Minibinder mutations against a Streptomyces allene oxide cyclase barrel-like domain-containing protein

Target sequence: MGDTGPQGPKGDTGPQGAPATRVEVDIPLVATVTESRFVDVDGSSTTSLGDEFIGHGDLLRDGTTVGTWSEFCAITRAAPGGVADLQCTVTLRLPEGDLIAEGELTITNTGLEPATLAITGGTANYRTAQGYVQVSPADSKLTVHLIL

Starting minibinder sequence: SLKEEFEAALKEILEANAKATTPEEKQALIEKLEEVKDLYLAKALASSENHPFLHMYIYAMYREVLSEIKQ

The two are predicted to dock like this:
């Protein structure tokens, strides 16, 4: 009784059931700050194009530190009243790997607006990651929505 | 909240700025503003409100008030 080769339950015409096992993962996080800096790139007294916000800190899940974050943002639009758009790149360093998220944040005279940053890449267990990060400033939350 | 305390401190500076007429008065307000920004960043680091969104807000509003003083 020899091996019958690939045992697909039918005459296979190719790999059957190519894995469609996309895993959807939500990671609710809180970011805290260990260091932040605003960089005034042209010496002006106003927020101006190209000024930078730089940040670093811890990521918490359910009150437990699980990783770190780093960000670099550049002002891409400045308007009166302290309103600005920032193009940001954020790295989330987690036990399973790094995630890179990018997109725009808007600051108004009442705070940051909610925003969605696209996940543009990952490392290790996240090397195939797609998805987004929902920034909810009113809740002091950011939630990673992954498809792996 | 730290955000509300910071906003109140900025309002006091803006009210004083409306009355300032000399370069020396303006410079004193700028130095006060720098102290307020640094104080509230430090308070944020030590509190349960220590989120990057608060830090970004502090920097943005500090820069806006600085612009008002220097107009």

The site covered several strands of the target and the loops beside them. The 71-residue binder met it mainly through helix 3, which ran from target A31, V33 and W69, across a hydrophobic patch around target F53 and I107, to the loop bearing target D40 and S44 to T47. All structures and outcomes here were computed, and none was measured by experiment.

Step 1. Y57->N replaced a helix 3 tyrosine that lay against target N109, T110 and G111 and hydrogen-bonded to the N109 backbone. The predicted affinity flag came back flat, and Y57 stayed. The asparagine touched target G111 and bonded to the L112 backbone, while binder K3 lost its bond to target T110. The new hydrogen bond may have offset the losses.

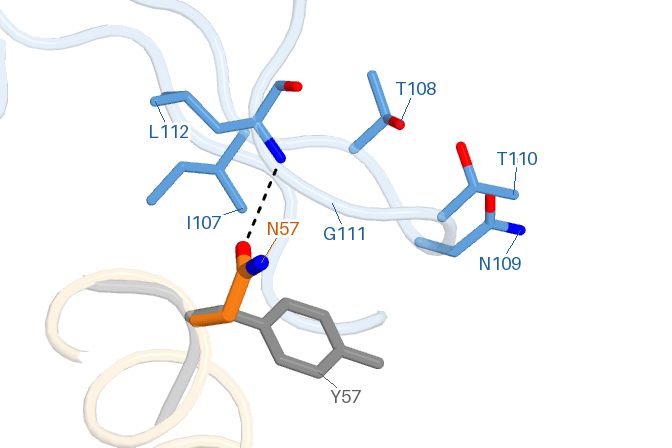
Y57->N beside target N109, T110, G111 and L112, with the old side chain in gray, the new one in orange and target residues in blue. Only one of the repeated predictions is pictured each time, with dashes for its possible hydrogen bonds; a bond that most other predictions lack is treated as absent in the text.

Step 2. M61->R changed a helix 3 methionine resting on target G82 and N109. Checked in silico, it looked like a downgrade and was dropped. The arginine found no lasting partner, and binder Y57 lost its hold on target N109. A charged tip probably suited this spot less well than a flexible, nonpolar chain.

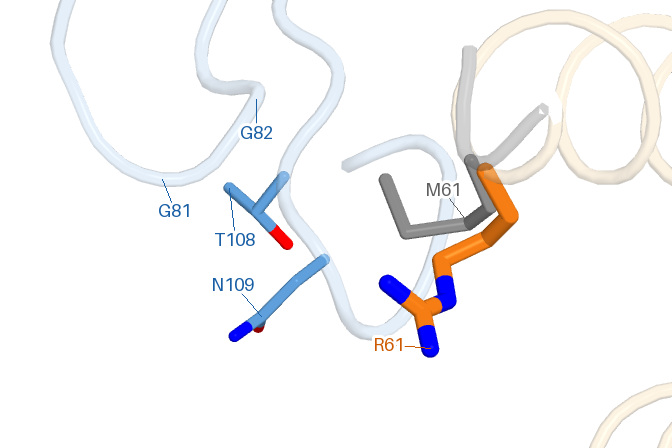
M61->R with target G81, G82, T108 and N109.

Step 3. E64->Q neutralized a helix 3 glutamate that touched target G81 and G82 and hydrogen-bonded to the backbone of both. In terms of predicted binding, this was an improvement, and it entered the working design. The glutamine still touched both glycines but bonded only to G82. An amide is cheaper to strip of water than a carboxylate, which may explain the gain.

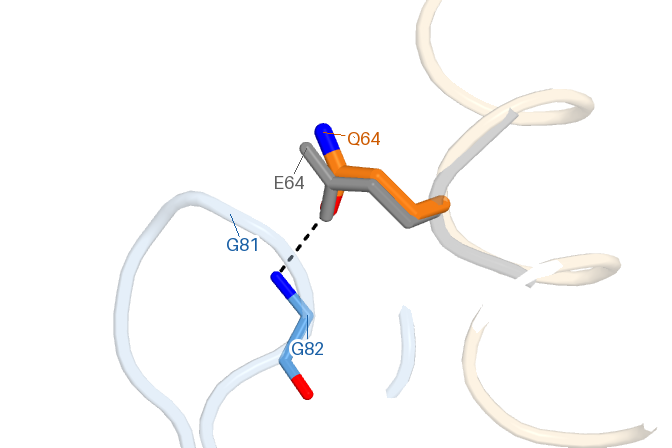
E64->Q beside target G81 and G82.

Step 4. R63->F replaced a helix 3 arginine that formed salt bridges with target D40 and D51, bonded to the S44 and T46 backbones, and lay against F38, D40 and S45. Our model estimated that the mutation diminished binding, so R63 stayed. The ring met target F38, T46 and T47 but made none of the polar bonds. It probably covered polar groups without giving them a partner.

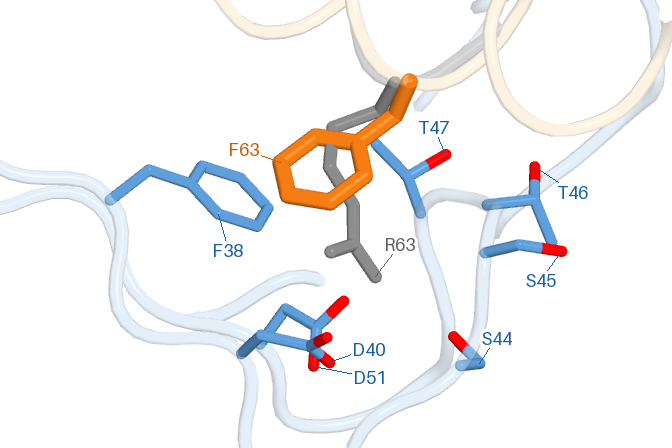
R63->F among target F38, D40, T46, T47 and D51.

Step 5. L41->I altered a helix 2 leucine that only grazed target S36. The complex was predicted to form as readily as before, and L41 was retained. The isoleucine was just as peripheral, which likely explains the indifference, although contacts lapsed between binder Y57 and target N109 and between binder R63 and target D40.

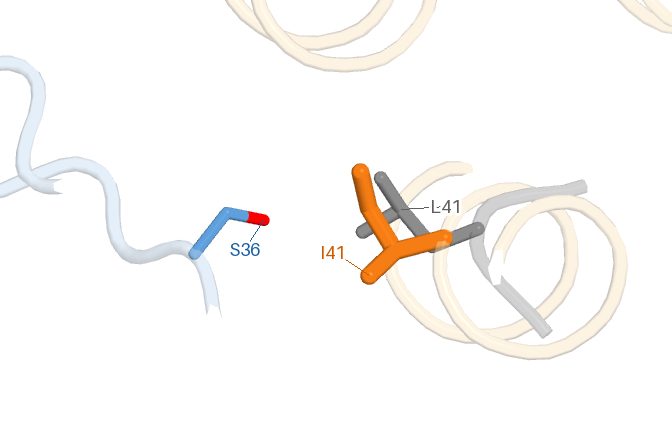
L41->I near target S36.

Step 6. H51->N changed the loop residue just before helix 3, which touched and hydrogen-bonded to target S140. The predicted affinity flag went up, and N51 joined Q64 in the working design. The asparagine made the same contacts, so these did not explain the gain. A smaller polar side chain may simply have fitted the loop better.

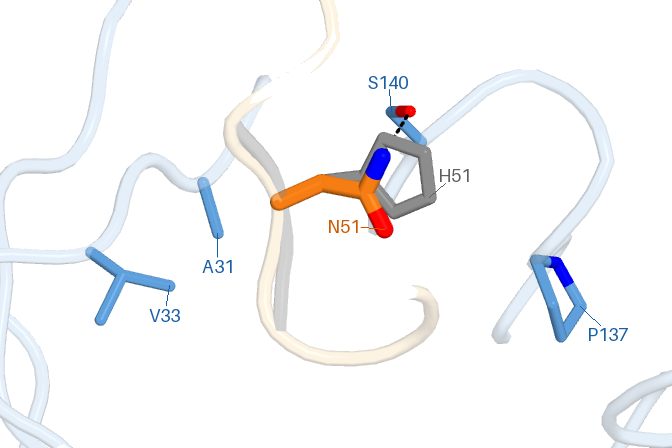
H51->N with target A31, V33, P137 and S140.

Step 7. Q64->I replaced the glutamine that sat on target G81 and G82 and bonded to the G82 backbone. In silico it looked like a wash, and Q64 remained. The isoleucine touched only target G82, and binder F53, M56 and M61 each lost some packing. The hydrogen bond seemed dispensable, suggesting that the gain in step 3 came from removing the negative charge.

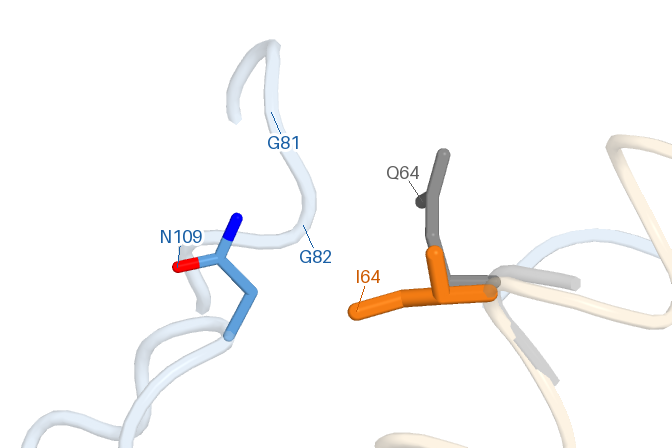
Q64->I beside target G81, G82 and N109.

Step 8. Q64->R put a positive charge at the same position, against target G81 and G82. For modelled binding, it was neither a gain nor a loss, and the working design stood. The arginine touched both glycines without a hydrogen bond, and binder M56 picked up target I107. Amide, hydrophobic and basic side chains had fared alike here, again pointing to the acid as the liability.

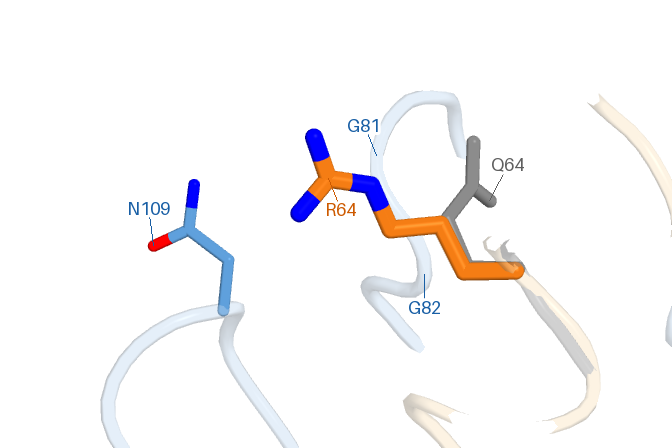
Q64->R beside target G81, G82 and N109.

Step 9. N51->L exchanged the loop asparagine, hydrogen-bonded to target S140, for a nonpolar residue of similar size. Our model estimated that this greatly diminished binding, and it was rejected. The leucine touched target S140 but could not bond to it. Binder F53 also came off target S140, binder M56 off target L86, and binder Y59 lost a bond to target S36. A hydrophobic group in this loop may have disturbed the seating of helix 3.

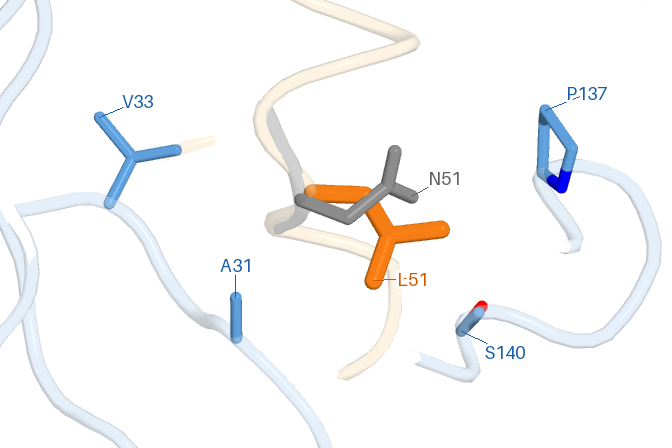
N51->L with target A31, V33, P137 and S140.

Step 10. R63->L substituted an aliphatic side chain for the arginine that engaged target F38, D40, D51 and S44 to T46. The complex was expected to form less readily, so R63 was kept. The leucine reached only target F38, and binder Y59 lost a bond to target S36. Like phenylalanine, it appeared poorly matched to these polar surroundings.

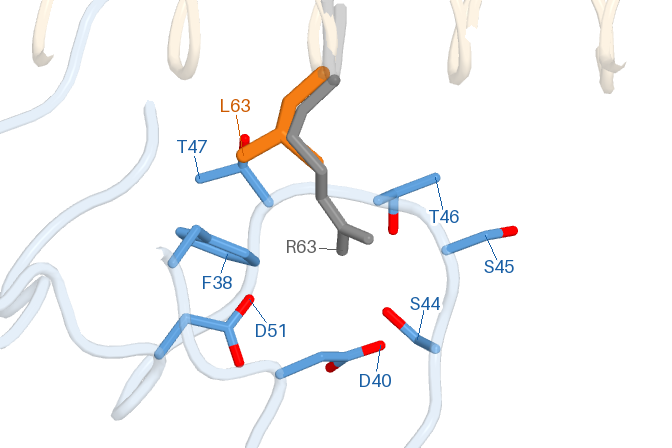
R63->L among target F38, D40, S44, T46 and D51.

Step 11. K3->N shortened the helix 1 lysine that hydrogen-bonded to the backbone of target T110. The predicted affinity flag went down, and K3 stayed. The asparagine kept that bond, but contacts shifted elsewhere. Binder E7 met target T110 and binder S48 bonded to target S140, while binder N50 left target V33 and binder N51 traded its bond to target S140 for one to the S136 backbone. The shorter reach may have tilted the binder at the loop's expense.

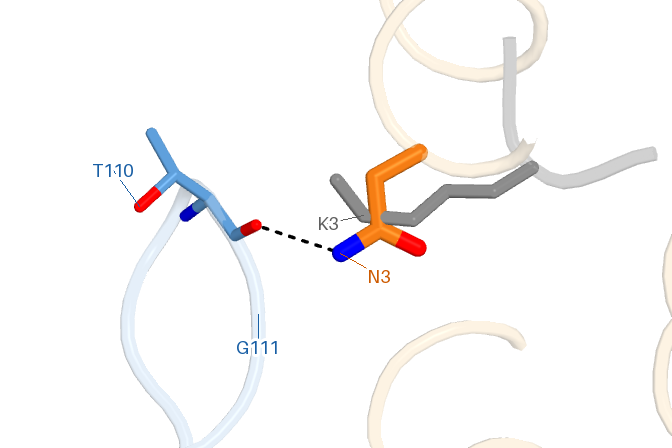
K3->N near target T110 and G111.

Step 12. A60->Y enlarged a helix 3 alanine whose only contact was target I107. Checked in silico, it looked like an upgrade, and Y60 was carried forward with N51 and Q64. The tyrosine lay against target F53, G82, A84, I107 and T108 and hydrogen-bonded to the G82 and V83 backbones. Binder Q64 gained a bond to target T47, while binder M56 and M61 gave up some packing. The ring probably filled space that alanine had left empty, with its hydroxyl satisfied by the target backbone.

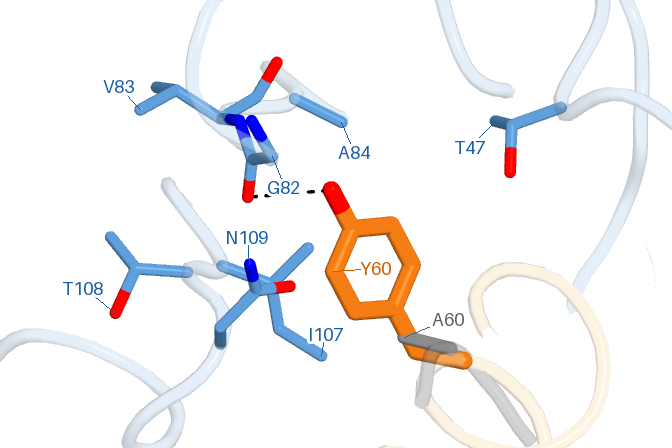
A60->Y among target G82, V83, A84, I107 and T108.

Step 13. Y60->S kept a hydroxyl but removed the ring that spanned target F53, G82, A84, I107 and T108. In terms of predicted binding, it was a setback, and Y60 remained. The serine touched only target I107, as alanine had, and binder Q64 moved its bond from target T47 back to G82. A hydroxyl apparently offered little without the bulk and reach of the ring.

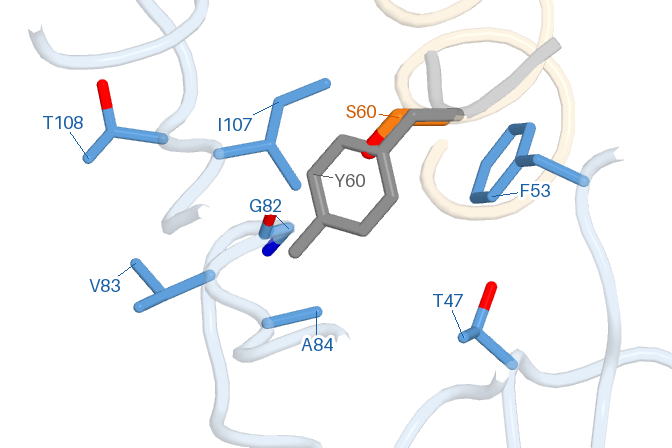
Y60->S among target F53, G82, V83, A84 and I107.

Step 14. R63->D reversed the charge of the arginine paired with target D40 and D51. Our model estimated that binding was essentially unchanged, and R63 was retained. The aspartate touched target F38 and sat close to both acids, while binder Y60 gained target I75 and binder Q64 and L66 lost their links to target T47 and S45. These contacts did not explain the tolerance. Taken with steps 4 and 10, which preceded Y60, the result hinted that polarity mattered more than the salt bridges.

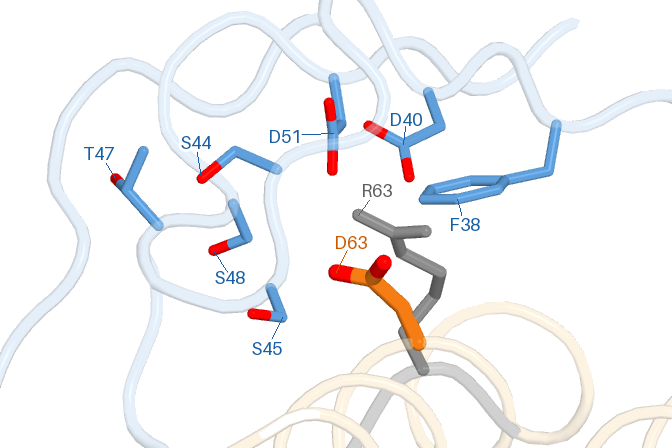
R63->D with target F38, D40, S44, S45 and D51.

Step 15. S67->D changed a serine near the end of helix 3 that rested on target T46. The complex was predicted to form about as readily, so the working design was left alone. The aspartate kept that contact, although binder R63 and L66 lost some packing against the same target loop. This edge position probably left the charge exposed to water.

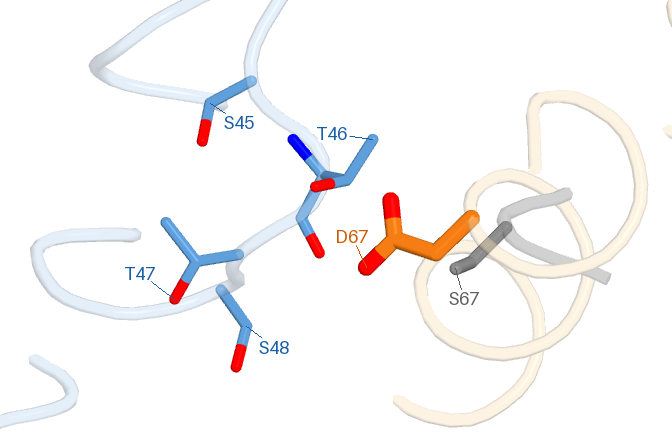
S67->D beside target S45, T46, T47 and S48.

Step 16. H55->K replaced a helix 3 histidine that lay against target V33 and S36 and hydrogen-bonded to S36. The predicted affinity flag fell, and the mutation was dropped. The lysine kept the V33 contact and the bond, but no longer packed against S36. Binder L45 left target V33, binder Y59 lost its bond to the target S36 backbone, and binder N51 switched from target S140 to the P137 and A138 backbones. The compact ring may have held its neighbours in place better than a flexible chain could.

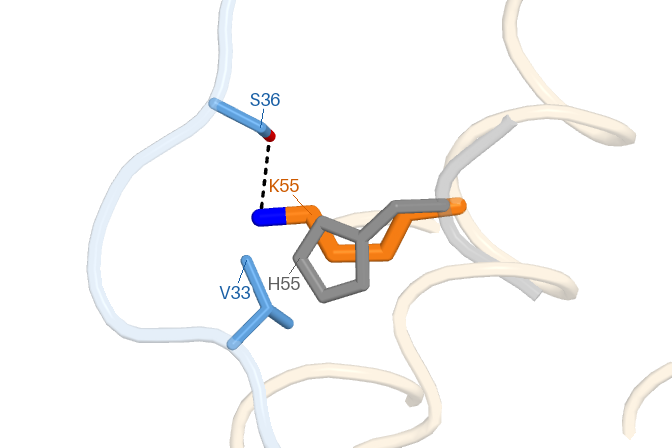
H55->K beside target V33 and S36.

Step 17. N51->S shortened the loop asparagine that touched and bonded to target S140. The in silico check suggested a wash, and N51 stayed. The serine only brushed target A31, V33 and S140, so the hydrogen bond did not appear essential. Across histidine, asparagine, leucine and serine, being small and polar seemed to count most.

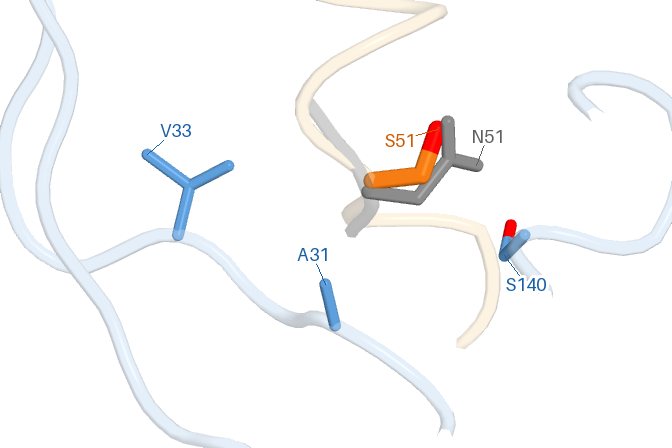
N51->S with target A31, V33 and S140.

Step 18. P52->V replaced the proline at the start of helix 3, which sat on target A31, V33 and W69. Predicted binding neither gained nor lost relative to the working design, which kept P52. The valine touched target A31, F53 and W69, and its backbone bonded to that of A31. Unlike proline, valine has a backbone NH to donate. That bond may have been offset by losses such as the contact between binder Y60 and target F53.

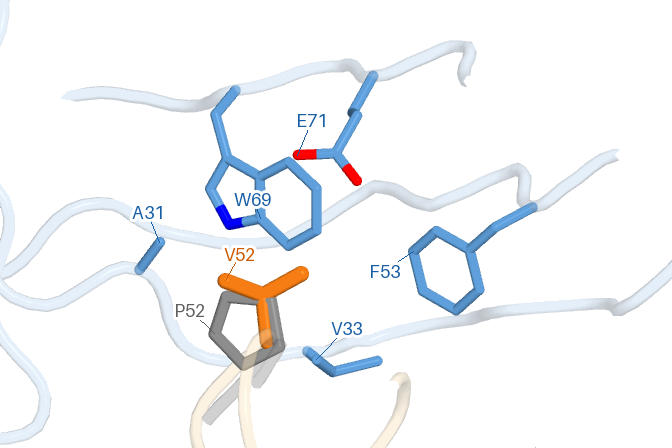
P52->V among target A31, V33, F53 and W69.

The best design carried H51->N + A60->Y + E64->Q. It was predicted to bind far better than the starting design, and its interface was modelled with confidence.

Final sequence: SLKEEFEAALKEILEANAKATTPEEKQALIEKLEEVKDLYLAKALASSENNPFLHMYIYYMYRQVLSEIKQ

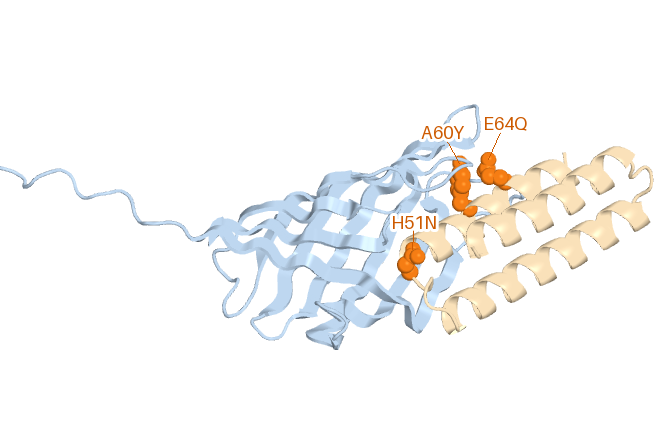
The whole final complex, with the target in pale blue, the binder in pale orange and the side chains from H51->N + A60->Y + E64->Q as orange spheres.

The predictions favored a helix laid across the target's strands, with hydrophobic and aromatic residues at its centre and polar ones at the margins. Binder position 60 did best with tyrosine, which reached the hollow by target F53, A84 and I107 and bonded to the nearby backbone, where alanine and serine fell short. Binder F53, M56 and Y59 supplied further central packing but were never varied. Histidine was preferred to lysine at binder 55, methionine to arginine at 61, and lysine to asparagine at 3.

At the margins, the predictions favored a small polar residue, asparagine or serine, at binder 51 and strongly disfavored leucine. Binder 63, facing target D40 and D51, suited arginine and tolerated aspartate, but lost ground with phenylalanine or leucine. At binder 64, glutamine, isoleucine and arginine fared alike, and glutamate was the residue to avoid. Binder positions 41, 52, 57 and 67 each accepted the single alternative tried, with no predicted benefit.